The target was a RelE/ParE family toxin from a type II toxin-antitoxin system of Nocardiopsis rhodophaea. The binding site spanned its N-terminal segment and a neighbouring patch of strands and loops, and the binder was a 115-residue nanobody. Nothing here was measured: structures and binding outcomes alike were computational predictions.

Target sequence: MSDDNPIVYHVAYDSLARKELSRLDKSSARRVHAAVLALAKDPRPRGCRQLKGYPGMWRSRVGGYRVVYRIDDGRLTVLALRVAHRREVFRKY

Starting nanobody: QVQLVESGGALVQPGGSLRLSCAASGFTSRIYSMRWYRQAPGKEREWVAGMNVDDGYTSYEDSVKGRFTISRDDARNTVYLQMNSLKPEDTAVYYCNVLLYSQYWGQGTQVTVSS

Residues are numbered sequentially along each chain, not by an antibody scheme. In the starting model, the binder's CDR1, CDR2 and nearby framework met target residues 70 to 75, CDR2 also reached target Pro55 and Gly56, and CDR3 lay along the target's N-terminal segment. A script chose the swaps, all in the binder, and each variant was compared with its parent, the best design up to that point.

Given the swaps aspartate 55 to asparagine and leucine 99 to isoleucine, the binder was predicted to bind far worse. Asp55 had rested against target Pro55 and hydrogen-bonded to the Gly56 backbone, while Leu99 had touched target Ile7. Both swaps roughly preserved size, so the lost charge was one suspect, but no reliable bound structure emerged to check it against.

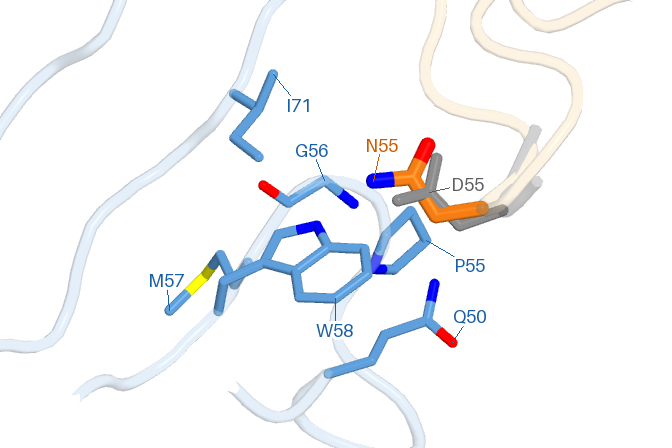
Aspartate 55 to asparagine on the parent's pose near target Pro55, Gly56 and Trp58, with the old side chain gray, the new one orange and target residues blue. Only one of the repeated predictions is pictured each time, with dashes for its possible hydrogen bonds; the text follows the consensus of the predictions, so the two can differ.

Consider serine 59 to aspartate with leucine 99 to tyrosine. Predicted affinity fell sharply, and the binder could not be placed with confidence. Ser59 had hydrogen-bonded to target Asp72, which an aspartate would probably repel. Tyrosine may also have been too bulky beside target Ile7.

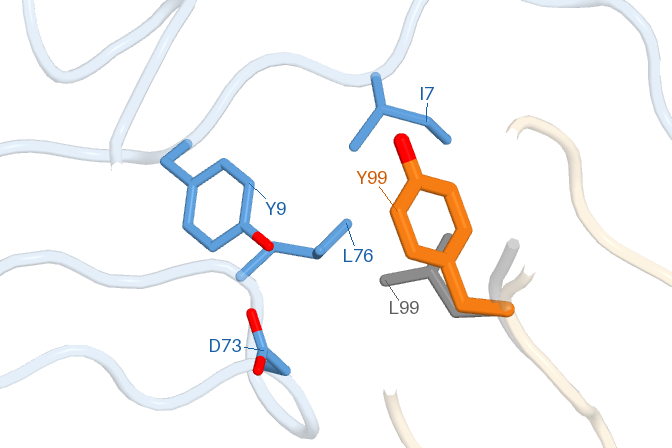
Leucine 99 to tyrosine on the parent's pose, near target Ile7, Tyr9 and Leu76.

The variant combining asparagine 52 to glutamate and tyrosine 57 to tryptophan seemed likely to bind much less tightly. Asn52 had hydrogen-bonded to the backbone of target Ile71 and Asp73, and Tyr57 had lain across target Pro55, Gly56, Arg70 and Asp72. No dependable pose remained. Glutamate cannot donate hydrogen bonds as an amide does, and the larger ring may have fitted poorly.

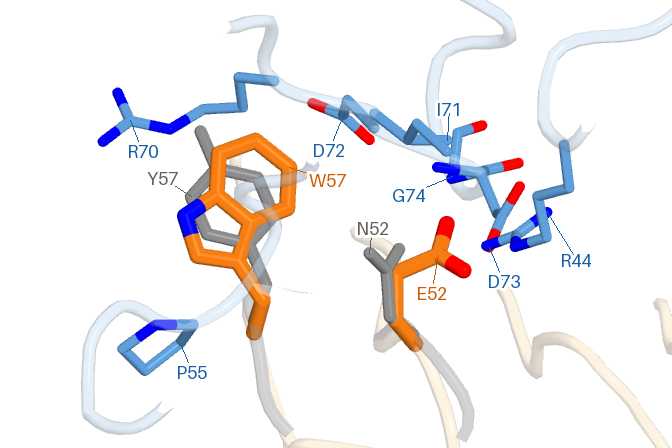
Asparagine 52 to glutamate and tyrosine 57 to tryptophan on the parent's pose, near target Pro55 and Arg70 to Gly74.

For aspartate 55 to serine with tyrosine 57 to serine, the expected binding was far weaker than the parent's. Both binder positions had covered target Pro55 and Gly56. Small serines would leave much of that surface bare, which may explain why the model found no convincing arrangement.

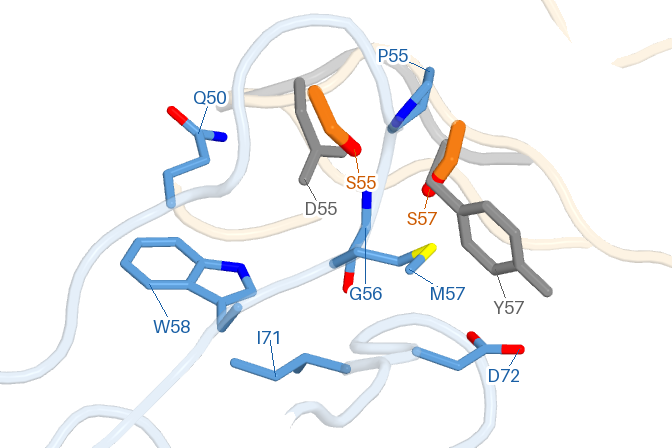
Aspartate 55 and tyrosine 57 to serine on the parent's pose, near target Pro55, Gly56 and Asp72.

With arginine 35 to serine, aspartate 55 to phenylalanine and tyrosine 104 to threonine, the binder was predicted to bind much worse, and its placement became uncertain. Arg35 had touched target Gly74, and Tyr104 target Ser2. Both were shortened, while phenylalanine could not replace Asp55's side-chain hydrogen bonding. Any of these could have mattered.

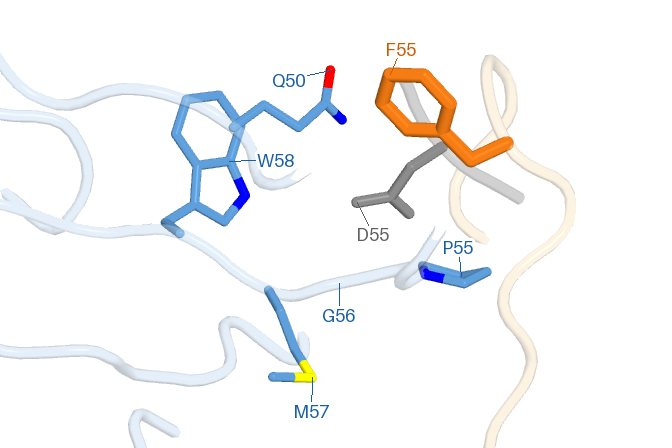
Aspartate 55 to phenylalanine on the parent's pose, near target Pro55, Gly56 and Trp58.

Next came leucine 99 to isoleucine, tyrosine 101 to serine and tyrosine 104 to histidine. Predicted affinity rose, and this variant became the parent. Ile99 kept the contact with target Ile7 and added Leu76, a hydrophobic pairing suited to a branched aliphatic side chain. Ser101, like the tyrosine before it, only grazed Ile7, and His104 had no consistent partner. Binder Ser33 also gained a hydrogen bond to the target Asp73 backbone. No single swap could be credited, but Ile99 was evidently tolerated, which cast more suspicion on Asn55 in the first variant.

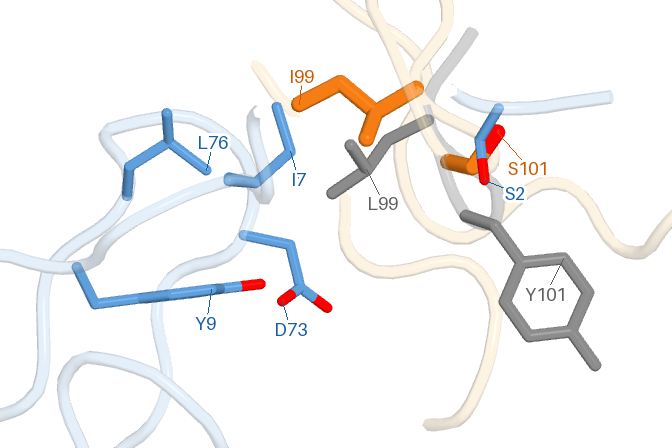
Leucine 99 to isoleucine and tyrosine 101 to serine, near target Ile7, Tyr9 and Leu76.

The variant carrying aspartate 55 to leucine, serine 59 to histidine and serine 101 to tyrosine looked likely to bind far less tightly. Leu55 touched target Pro55 and Asp72 but lacked the hydrogen bonds that Asp55 had made to Gly56 and, in this parent, Trp58. His59 left target Asp72 for the Gly74 backbone, and Tyr101 met target Arg44. The binder shifted, gaining contacts through its Tyr32 and Arg35 while Arg35 and Trp47 lost their hold on target Gly74. The new contacts apparently did not make up for the old.

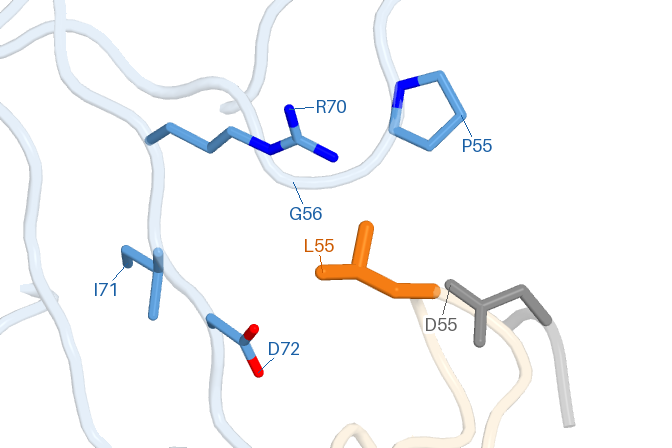
Aspartate 55 to leucine, with the parent laid onto the new pose, near target Pro55, Gly56 and Asp72.

For asparagine 52 to leucine with tyrosine 57 to phenylalanine, we would expect much weaker binding, and no trustworthy pose emerged. Leucine resembles asparagine in shape, but its side chain cannot hydrogen-bond to the backbone of target Ile71 and Asp73. Phenylalanine kept the ring but dropped a hydroxyl that may have suited target Arg70 and Asp72.

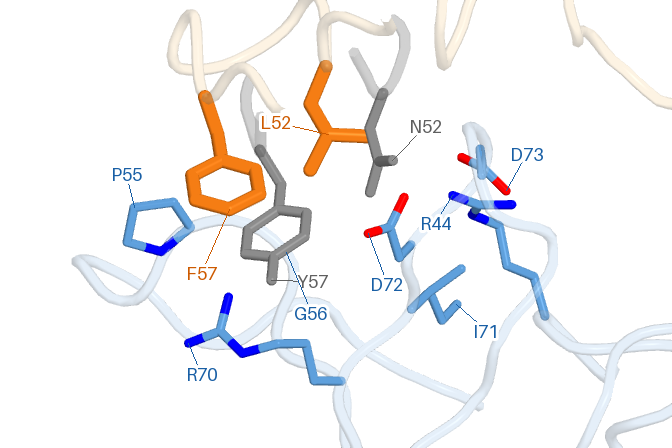
Asparagine 52 to leucine and tyrosine 57 to phenylalanine, near target Pro55 and Arg70 to Asp73.

Given arginine 35 to asparagine, asparagine 52 to serine and isoleucine 99 to aspartate, the binder was predicted to bind far worse, with no settled position on the target. The shorter side chains probably could not reach the target backbone, where Arg35 had bonded to Gly74 and Asn52 to Ile71 and Asp73. Asp99 also brought a charge to the hydrophobic target pair Ile7 and Leu76.

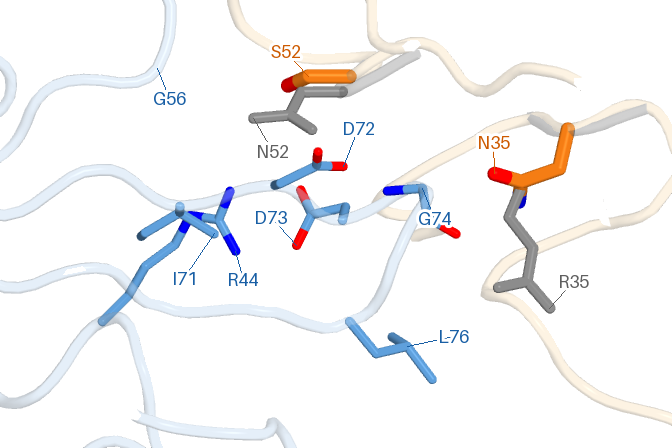
Arginine 35 to asparagine and asparagine 52 to serine on the parent's pose, near target Ile71 to Gly74.

Consider tyrosine 32 to isoleucine with aspartate 55 to glutamate. Computed affinity increased, and both swaps were carried forward. Ile32 settled against target Asp73, which tyrosine had only brushed. The longer Glu55 formed a salt bridge with target Arg44, while binder Asp54 lost its own. Glu55 kept the hydrogen bond to target Trp58 but gave up the one to Gly56, and it sat close to the like charge of target Asp73. The gain belonged to the swaps as a pair.

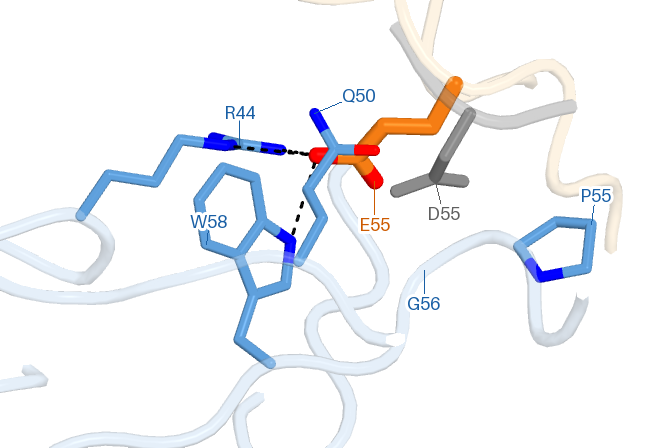
Aspartate 55 to glutamate, near target Arg44, Gly56 and Trp58.

The variant with serine 33 to arginine and serine 102 to leucine appeared likely to bind much less tightly, and it could not be positioned reliably. Ser33 had nestled against target Asp73 and bonded to its backbone, so arginine may have been too large despite its complementary charge. Ser102 had only skimmed target Asp3, Asp4 and Ile7.

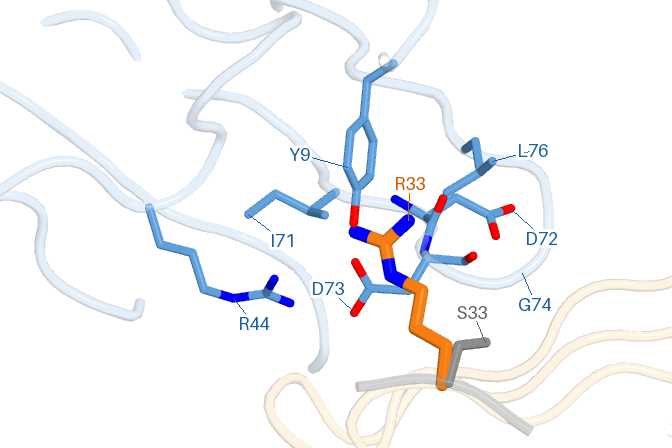
Serine 33 to arginine on the parent's pose, near target Asp72, Asp73 and Gly74.

For asparagine 52 to glutamine, serine 101 to alanine and serine 102 to tyrosine, expected binding was far below the parent's, without a credible pose. Glutamine's extra carbon may have pushed the amide out of register with target Ile71 and Asp73. The serines had hardly engaged the target, though a bulky Tyr102 could have interfered.

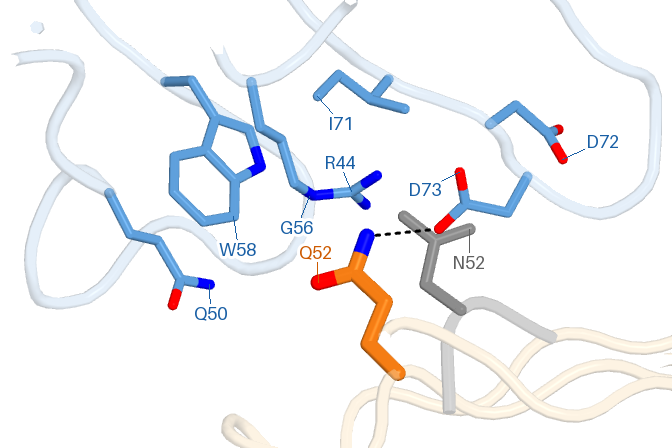
Asparagine 52 to glutamine, near target Ile71, Asp72 and Asp73.

With serine 33 to arginine and asparagine 52 to tyrosine, the binder was predicted to bind much worse. Both original residues had fitted against target Asp73 and bonded to its backbone. Large replacements plausibly crowded that spot, although the modelled complex was too uncertain to show it.

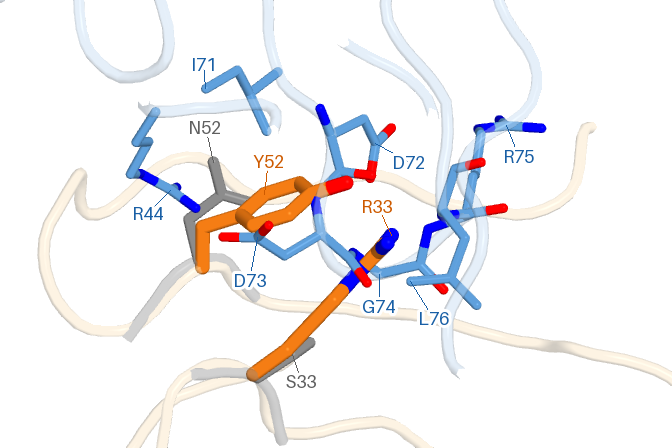
Serine 33 to arginine and asparagine 52 to tyrosine on the parent's pose, near target Ile71 to Gly74.

Then came serine 33 to tyrosine with isoleucine 99 to alanine. Predicted affinity dropped steeply, and no clear binding mode was found. Tyrosine probably overfilled the space beside target Asp73, while alanine would leave a gap against target Ile7 and Leu76.

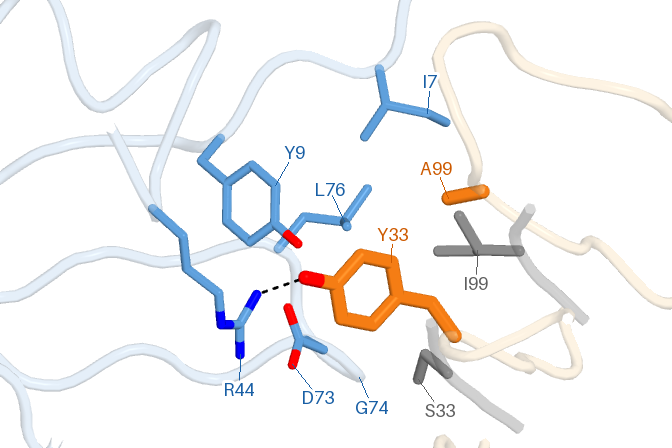
Serine 33 to tyrosine and isoleucine 99 to alanine, near target Ile7, Asp73 and Leu76.

The variant pairing tyrosine 57 to phenylalanine with serine 59 to alanine seemed likely to bind far less tightly, and its pose was unresolved. Each swap removed just a hydroxyl near target Asp72. Ser59's had hydrogen-bonded to that residue, making it the more obvious loss, but the effects could not be separated.

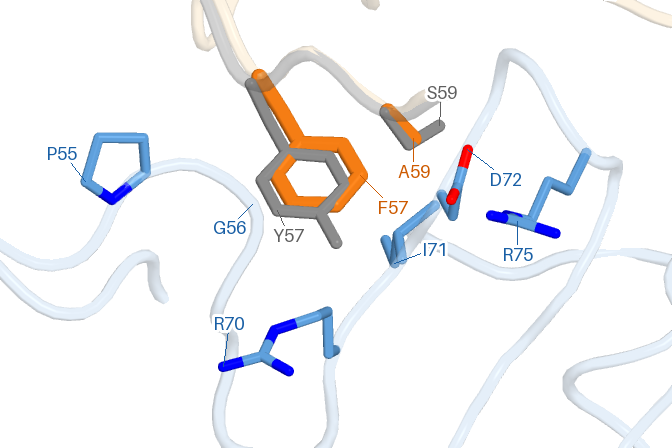
Tyrosine 57 to phenylalanine and serine 59 to alanine on the parent's pose, near target Pro55, Arg70 and Asp72.

For glutamate 55 to aspartate with isoleucine 99 to leucine, we would expect binding on par with the parent's, and the parent was retained. Asp55 also bridged to target Arg44 and bonded to Trp58 and Gly56, while Leu99 reached both target Ile7 and Leu76. Binder Asp54 regained its salt bridge, but Trp47 lost its contact with target Gly74, and Gln103 its backbone bond to target Asp3. Since undoing these swaps together cost little, the earlier gains may have owed more to binder positions 32, 101 or 104.

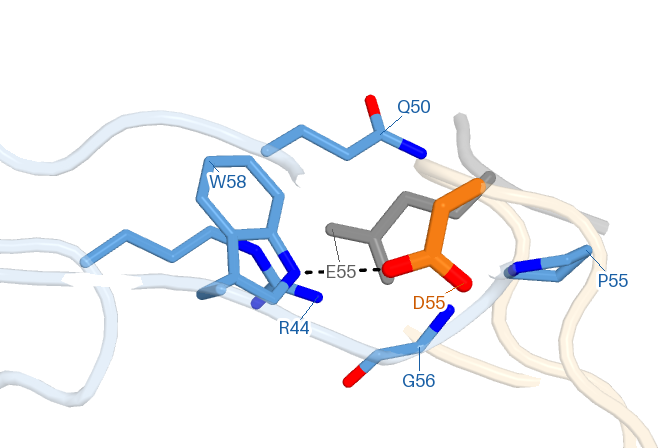
Glutamate 55 to aspartate, near target Arg44, Gly56 and Trp58.

Given asparagine 52 to lysine, glutamate 55 to serine and tyrosine 57 to serine, the binder was predicted to bind far worse and had no well-defined pose. Together these removed the amide that bonded to target Ile71 and Asp73, the acid paired with target Arg44 and the ring over target Pro55, probably dismantling most of CDR2's grip.

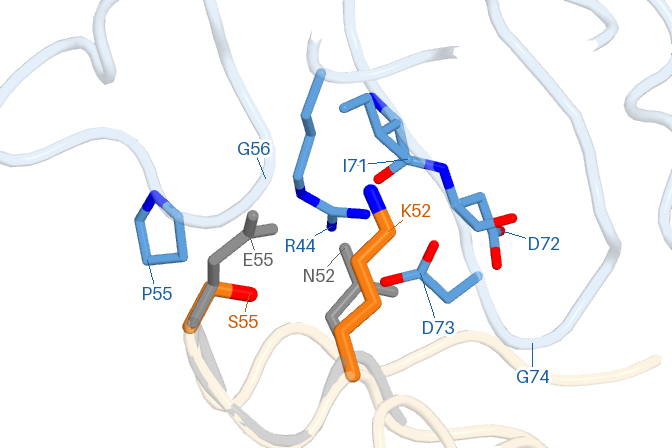
Asparagine 52 to lysine and glutamate 55 to serine on the parent's pose, near target Arg44, Gly56, Ile71 and Asp73.

The best design overall carried tyrosine 32 to isoleucine, aspartate 55 to glutamate, leucine 99 to isoleucine, tyrosine 101 to serine and tyrosine 104 to histidine. It was predicted to bind far better than the starting nanobody, with moderate confidence in the modelled interface.

Final nanobody: QVQLVESGGALVQPGGSLRLSCAASGFTSRIISMRWYRQAPGKEREWVAGMNVDEGYTSYEDSVKGRFTISRDDARNTVYLQMNSLKPEDTAVYYCNVILSSQHWGQGTQVTVSS

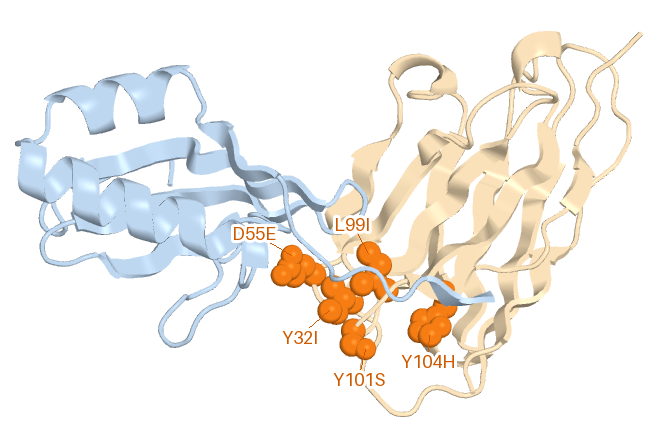
The whole final complex, with the target pale blue, the binder pale orange and the side chains that differ from the start as orange spheres.

The predictions favored a binder that met the target's Ile71 to Arg75 stretch with precise hydrogen bonds: a small Ser33 and an amide at Asn52 for the backbone around Asp73, a hydroxyl at Ser59 for Asp72, and Arg35 and Trp47 for Gly74. They also favored Tyr57 over target Pro55, an acid of either length at binder position 55 facing target Arg44 and Trp58, and leucine or isoleucine at 99 against target Ile7 and Leu76. Ile32 suited the space beside target Asp73, and binder Gln103 and Trp105 held target Asp3 and Met1 backbone to backbone.

The changes to avoid, on these predictions, were bulk at 33, an uncharged residue at 55, a tiny, charged or aromatic one at 99, and replacements at 35, 52, 57 or 59. Because every variant combined swaps, these preferences remained inferences from recurring patterns.